# Fitting a nanobody to a COX assembly protein

How do you hold on to a surface that is both oily and charged? That was the problem posed by a mitochondrial COX assembly protein from Zoopagales, whose helices set hydrophobic side chains among arginines and lysines. Burying the former pays, but stripping water from the latter costs something unless they find a partner.

The target sequence, possibly one domain of the protein: MHTLTRQEEEQLLTEFQKRARKHCDPAIKAFADCATGRTVSVIWACRPLQREMNACLKSYGESGELERMKLELLRQKRARAAAASQASTAETRSE

The starting nanobody: EVQLVESGGGLVQPGGSLRLSCAASGRVYDADFLGWFRQAPGKGRELVASITTSYGITYYPDSVEGRFTISRDNAKRMVYLQMNSLRAEDTAVYYCAAVEDDDEYGLITYWGQGTQVTVSS

A model of the two together, with the target as the first chain:
């Protein structure tokens, strides 16, 4: 109840990854477009774009978003458990 | 010397699936960016999937979004490409790549030898 299961942690990471991709999509697409059609010249031509993509992703990872998502999921689990306990209590008090 | 080795290519019918594997040796697995490129005959290489070393953030171009999934197994130093709902236009040689930003040499790309994927009726 007060910790995440392995499945919940995987789902959380997956959702975090989707948000990070969406947030950094312009930088990721810029690098991907540069890299497409290149082999040797990726080394030379795309370095600024790769650096911008990495900086965006690193900044997003360091933003604390994953921890905020984890805390929110734990809050929802606690609320669901509390609601179930209140429903059980209400049934007991029924006349 | 050889730092990336692909496997898992083959012949598959349209709508089928294949899983490509890439064994990464040495420090290449720790590069900032790991990815899969493909090259159809007479065309340049096209990035089809990438994954960052930090947080495992993935990218796919629209042409493969929803059909291809990149993943990694850190314990085995493996990178995978799961390809589903394959189409004739996915026929290409698929290359595993690692991209490293070196202060002295700039952006260094390491390539594997490639593995052939053929989608044919």
């Amino acid at each position: 109840m007060h910790t995440l299961t392995r499945q919940e942690e995987e789902q959380l990471l997956t959702e975090f990854q989707k948000r990070a991709r969406k947030h950094c999509d312009p930088a990721i697409k810029a690098f991907a477009d540069c890299a497409t059609g290149r082999t040797v010249s990726v080394i030379w031509a795309c370095r600024p774009l790769q650096r911008e993509m990495n900086a965006c992703l690193k900044s997003y990872g360091e933003s604390g978003e994953l921890e905020r998502m984890k805390l929110e999921l734990l809050r929802q689990k606690r609320a669901r458990a509390a609601a179930a306990s209140q429903a059980s209590t209400a049934e007991t008090r029924s006349e | 010397e050889v730092q990336l080795v692909e496997s898992g290519g083959g012949l598959v019918q349209p709508g089928g699936s294949l899983r490509l594997s890439c064994a990464a040796s040495g420090r290449v697995y720790d590069a900032d960016f790991l990815g899969w490129f493909r090259q159809a005959p007479g065309k340049g290489r096209e990035l089809v999937a990438s994954i960052t070393t930090s947080y495992g953030i993935t990218y796919y171009p629209d042409s493969v979004e929803g059909r291809f999934t990149i993943s990694r197994d850190n314990a085995k130093r493996m990178v995978y490409l799961q390809m589903n709902s394959l189409r004739a236009e996915d026929t290409a040689v698929y290359y595993c790549a690692a991209v490293e930003d070196d202060d002295e040499y700039g952006l260094i790309t390491y390539w594997g030898q490639g593995t052939q994927v053929t989608v044919s009726s």

Every structure and every effect on binding here came from computation, with nothing measured. Numbering runs sequentially along each chain, without an antibody scheme. A script chose the mutations, all in the binder, and each mutant was compared with the best design so far, which I'll call the reference. The first reference was the starting nanobody, which could not be placed reliably on the target, so its contacts were unknown.

## Y105->R

We begin in CDR3, where the aromatic Y105 became a positively charged arginine. Predicted affinity was essentially unaltered. The binding position stayed uncertain, leaving no contacts to interpret.

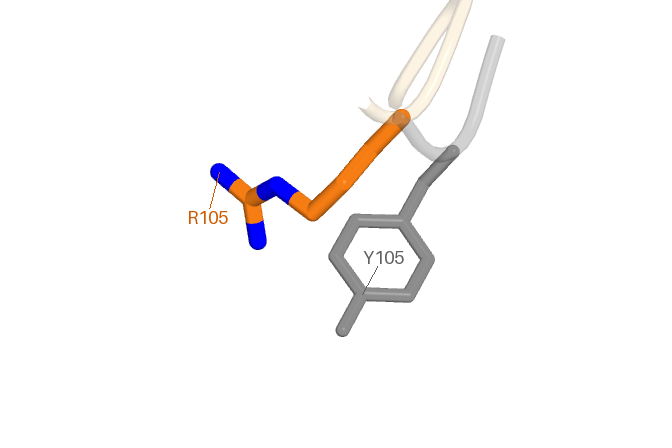
Y105->R, with the old binder overlaid on the new pose and no target residue near enough to draw; close-ups show old side chains in gray, new ones in orange and target residues in blue. Dashes in these pictures mark polar contacts in a single prediction; the text counts only contacts that most of the models share.

## Y105->E and I108->L

Here the same tyrosine took a negative charge, while nearby I108 became its isomer, leucine. The modelled hold on the target was about the same, and again no dependable pose emerged.

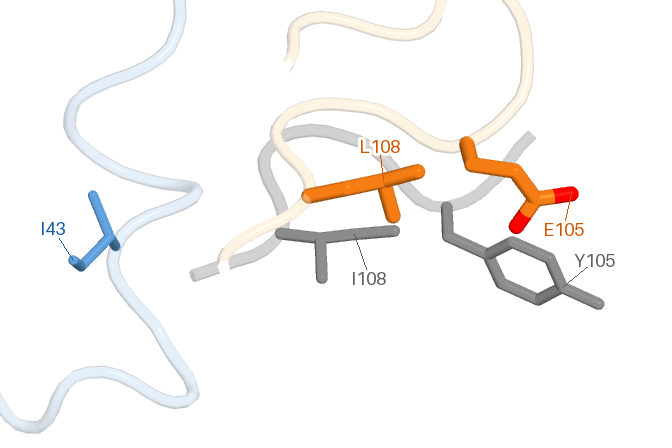
Y105->E and I108->L, with target I43.

## Y55->E

Over in CDR2, Y55 traded its ring for a carboxylate. Against the reference, this lowered predicted affinity. A charge may have been unwelcome here, though without a trustworthy pose that was only a guess.

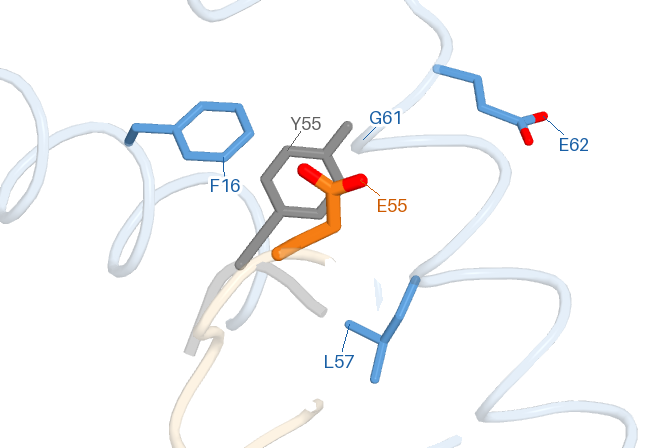
Y55->E, with target F16, L57, G61 and E62.

## G56->S

Next door, the flexible G56 gained a small polar side chain. This mutant was predicted to bind about as strongly as the reference. The serine only grazed target Q17, apparently too little to matter.

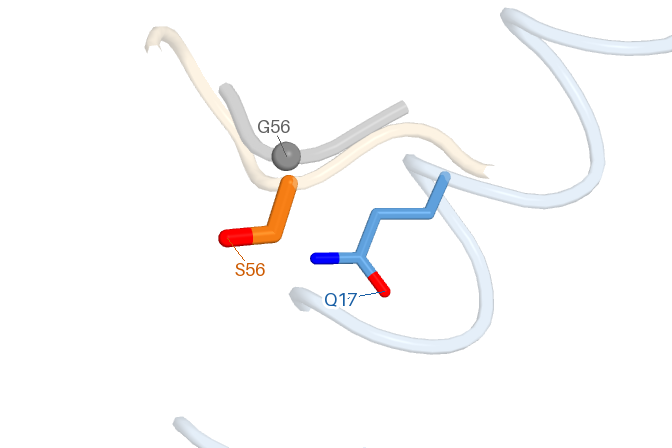
G56->S, with target Q17.

## I57->K and T109->V

This mutant put a lysine at CDR2 position 57 and removed the hydroxyl from T109 in CDR3. The pair came out as affinity-reducing in the model. The pose remained unresolved, and either mutation could have been responsible.

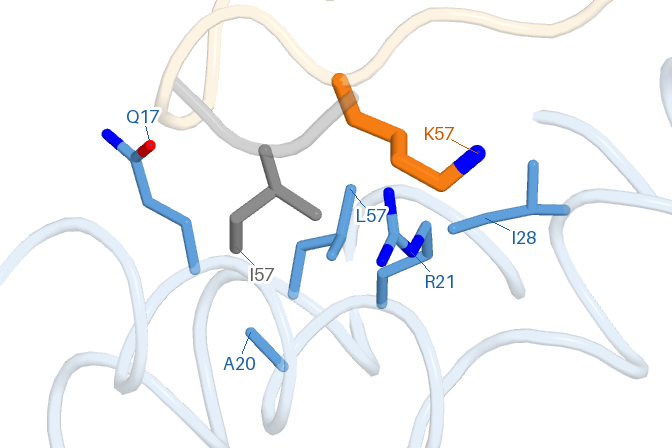
I57->K, with target Q17, A20, R21, I28 and L57.

## Y105->D and L107->G

Consider an aspartate at 105, together with the loss of the whole L107 side chain. Predicted affinity was neither raised nor lowered, and the binder still had no settled position.

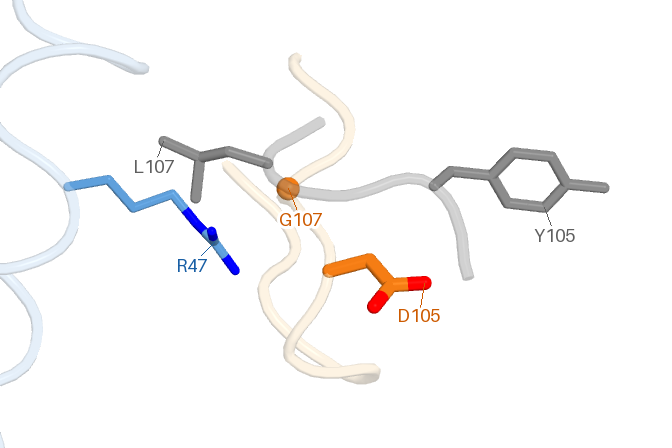
Y105->D and L107->G, with target R47 and the old binder overlaid on the new pose.

## I57->V and T109->A

Both I57 and T109 were trimmed to smaller, nonpolar residues. Computed affinity stayed in the same class. There were contacts to look at, however: V57 rested against target Q17, R21 and L57, while A109 made no consistent contact. The reference was kept.

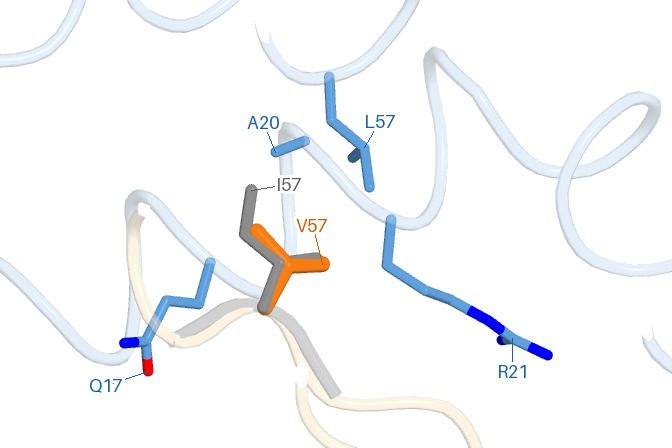
I57->V, with target Q17, A20, R21 and L57.

## L107->Q

Now L107 alone became glutamine, similar in bulk but polar at the tip. The predicted grip was roughly unchanged. Q107 lay against target I43 and R47 and hydrogen-bonded to target Q50, so even a plausible hydrogen bond did not guarantee a gain.

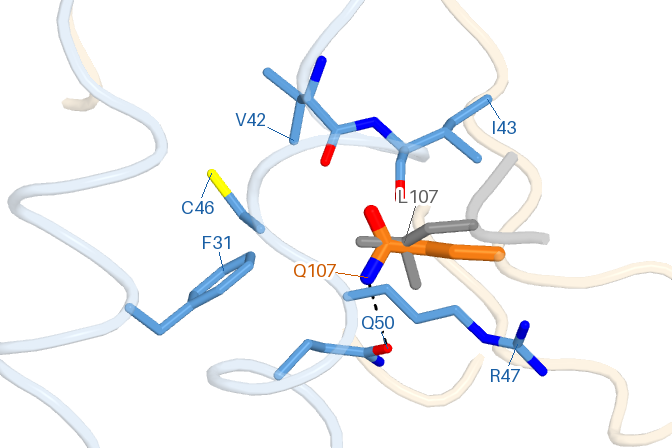
L107->Q, with target F31, I43, R47 and Q50 among the neighbors.

## F33->Y and T109->V

In CDR1, F33 gained a hydroxyl, while T109 lost its own. Together they took predicted affinity below the baseline, with no reliable pose to explain why. Both mutants carrying T109->V had now fared worse, which cast suspicion on it, but it was never tested alone.

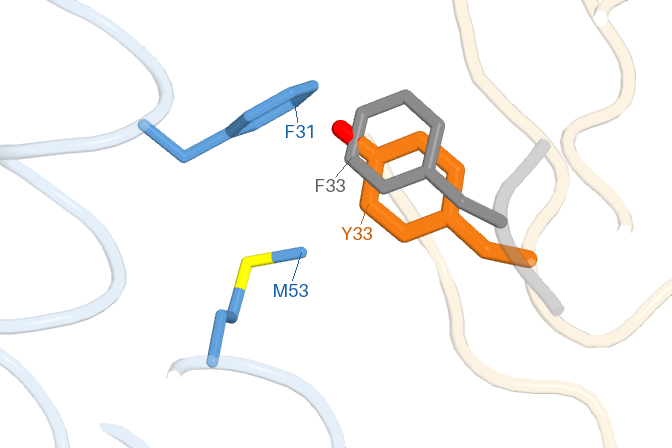
F33->Y, with target F31 and M53.

## D101->N and L107->A

These CDR3 mutations neutralized D101 and cut L107 back to a methyl group. The mutant was expected to bind less strongly. Lost charge or lost bulk might have been the cause, and the uncertain pose could not separate them.

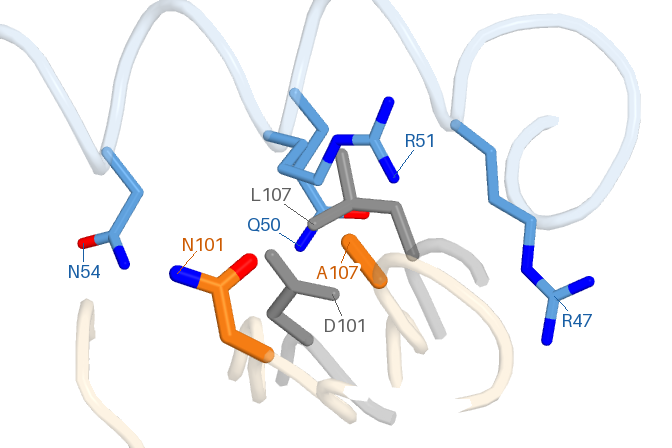
D101->N and L107->A, with target R47, Q50, R51 and N54 and the old binder overlaid on the new pose.

## Y105->M

Back at 105, tyrosine gave way to a flexible, hydrophobic methionine. The model rated this affinity-neutral, again without a firm pose. Positive, negative and nonpolar replacements had all made little difference, suggesting that this position mattered little in the starting design.

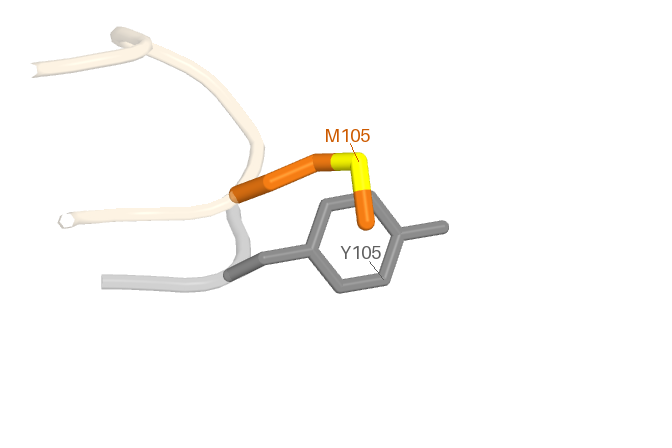
Y105->M, with the old binder overlaid on the new pose and no target residue near enough to draw.

## G106->T and L107->I

Take two adjacent beta-branched residues, replacing G106 and L107. Relative to the reference, predicted affinity fell. Such residues restrict the backbone and may have hindered the loop, but there were no dependable contacts to check that against.

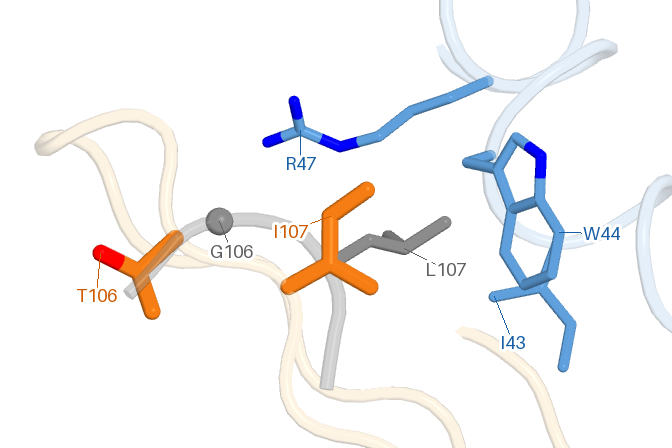
G106->T and L107->I, with target I43, W44 and R47 and the old binder overlaid on the new pose.

## F33->Y and I57->V

Two familiar mutations now met, without any change at 109. Predicted affinity improved, and this mutant became the reference.

Y33 sat against target F31 and M53, good company for an aromatic ring, and V57 against target R21 and L57. An arginine's stem is nonpolar, so a valine can reasonably lean on it. The two loops may have seated the binder together, but neither mutation was tested alone, and I can't divide the credit.

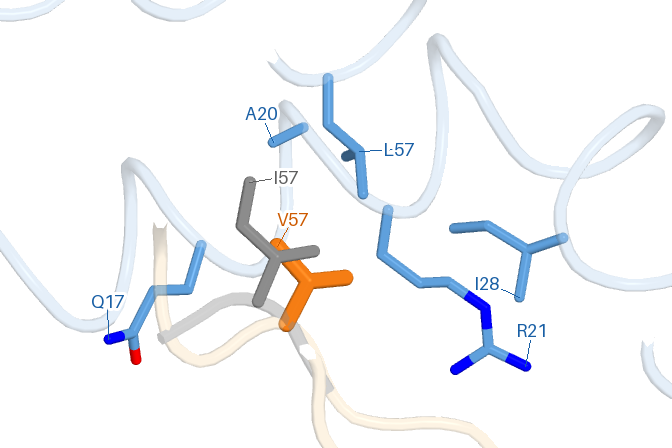
I57->V, with target Q17, A20, R21, I28 and L57.

## T52->I

In the new reference, CDR2 residue T52 touched target L57. It became isoleucine, larger and entirely nonpolar. The modelled hold tightened, and the mutation was carried forward.

I52 kept that contact and reached target I28 and M53 as well. Filling a hydrophobic patch with hydrocarbon instead of a hydroxyl probably explained the gain. Nearby, binder Y55 picked up target K58, while binder V57 lost touch with target L57.

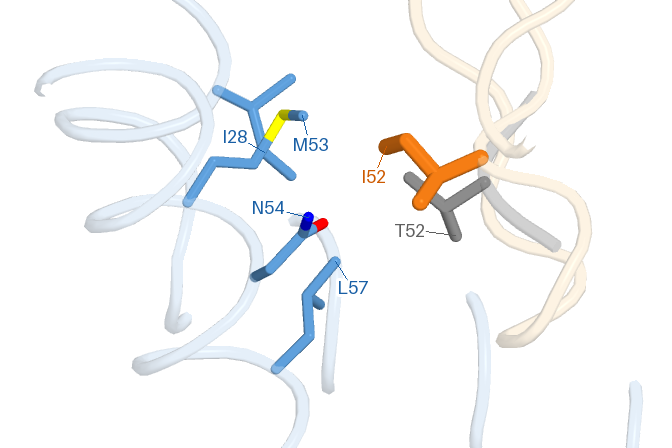
T52->I, with target I28, M53, N54 and L57.

## V99->Q

V99, in CDR3, only brushed target Q50. Replacing it with the longer, polar glutamine dropped predicted affinity far below the reference.

Q99 made just glancing contacts with target F31, V42 and Q50. Perhaps its amide sat in oily surroundings without a partner, but such faint contacts did not really explain so large a loss.

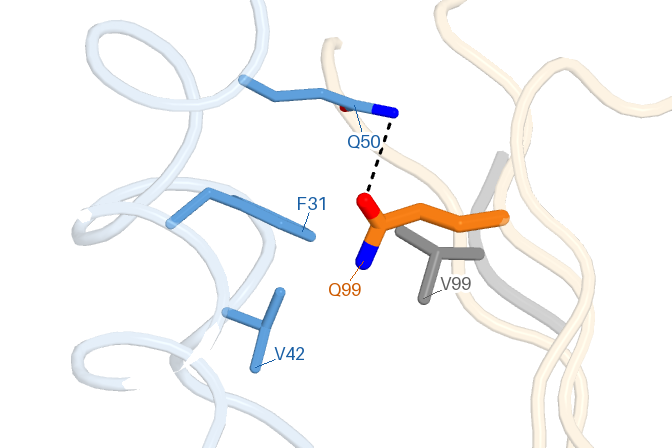
V99->Q, with target F31, V42 and Q50.

## Y55->L

Y55 lay against target L57 and K58, and this time it became leucine. The mutant was predicted to bind more strongly and took over as the reference.

L55 nestled against target F16, L57 and G61, and its backbone hydrogen-bonded to target Q17. Glycine leaves a hollow on a helix, and the compact leucine may have fitted there better than a ring. The gain came even though binder L107 lost contact with target F31.

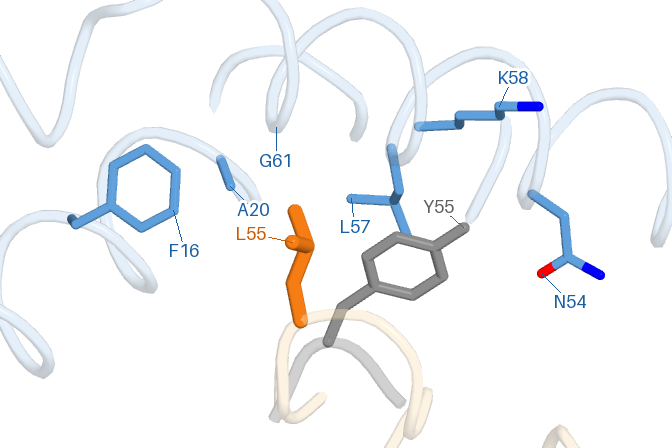
Y55->L, with target F16, L57, K58 and G61 among the neighbors.

## I52->G

By now I52 rested on target M53 and L57, and glycine removed that side chain altogether. The computed effect was strongly affinity-reducing.

G52 had no lasting contact. Binder V57 regained target L57, but binder Y33, F37 and D101 lost target F31, A35 and R47, respectively. Isoleucine had outdone both threonine and glycine, so its nonpolar bulk probably helped seat the wider interface.

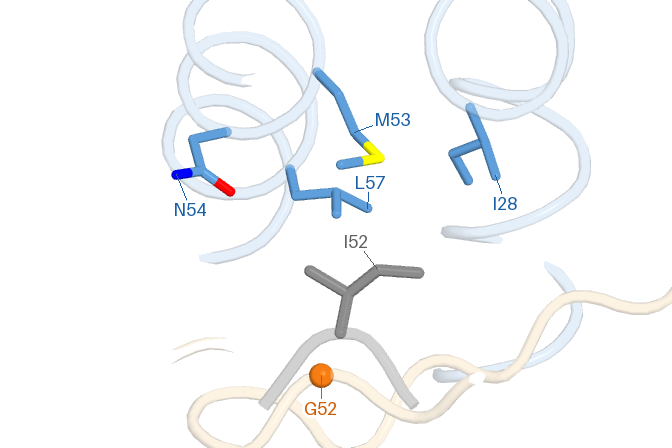
I52->G, with target I28, M53, N54 and L57.

## L55->R

Consider L55, with its contacts to target F16, L57 and G61 and its backbone bond to Q17, replaced by arginine. Predicted affinity was sharply lowered.

The binder could no longer be placed with confidence. Glutamate had also fared worse here, in the starting design, so the likely lesson was that this hydrophobic spot disliked charge of either sign.

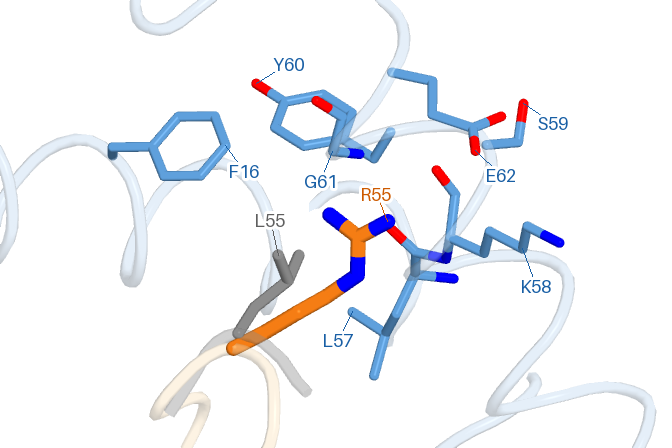
L55->R, laid onto the earlier design's pose, with target F16, L57, G61 and E62 among the neighbors.

## L107->F

L107 touched target I43, C46, R47 and Q50 before it became the bulkier phenylalanine. Predicted affinity was about unaltered, and leucine stayed.

F107 exchanged target C46 for W44. Binder I52 regained target I28, but binder D102 lost its backbone hydrogen bond to target R47. Gains and losses may simply have cancelled.

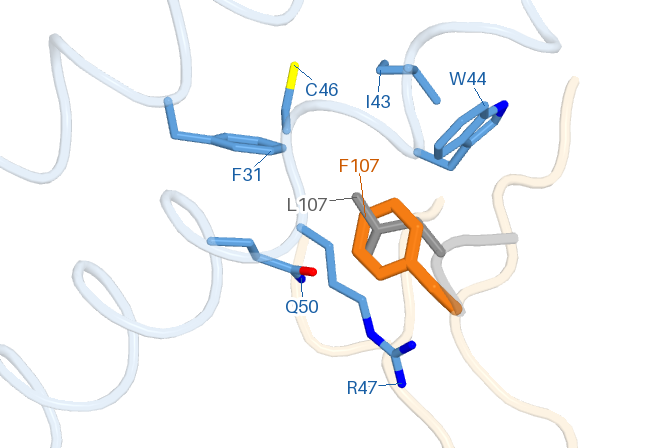
L107->F, with target I43, W44, C46, R47 and Q50 among the neighbors.

## What this target wants

The best design overall carried F33->Y, T52->I, Y55->L and I57->V. Its predicted binding was far better than the start's, although the modelled interface was only moderately confident.

Its sequence: EVQLVESGGGLVQPGGSLRLSCAASGRVYDADYLGWFRQAPGKGRELVASIITSLGVTYYPDSVEGRFTISRDNAKRMVYLQMNSLRAEDTAVYYCAAVEDDDEYGLITYWGQGTQVTVSS

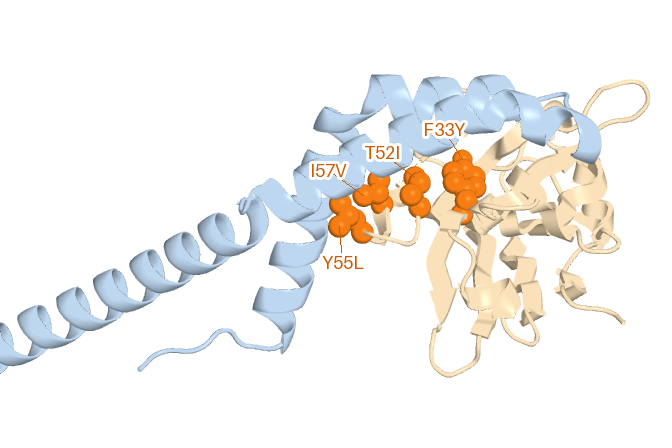
The final complex, with the target pale blue, the binder pale orange and the mutated side chains as orange spheres.

So what did the predictions favor? Most clearly, aliphatic side chains in CDR2: isoleucine at 52 against target M53 and L57, and leucine at 55 against target F16, L57 and G61. They also favored Y33, on target F31 and M53, as a pair with V57, on target Q17 and R21.

Inherited residues supplied the rest, though most were never varied. Binder Y59 spanned target R21, I28, K29 and A32, and the backbone of binder residues 55 and 56 bonded to target Q17. Framework residues F37, R45, E46 and L47 met the target between A32 and G37. In CDR3, acidic D101 formed salt bridges with target R47 and R51, D103 formed one with R51, and the D102 backbone bonded to R47. Position 107 was more tolerant, accepting glutamine or phenylalanine without gain.

The predictions argued against charge at 55, against emptying 52, and against glutamine in place of the small V99. They favored a binder that covered the target's oily patch with well-fitted nonpolar side chains and kept its CDR3 acids facing the arginines.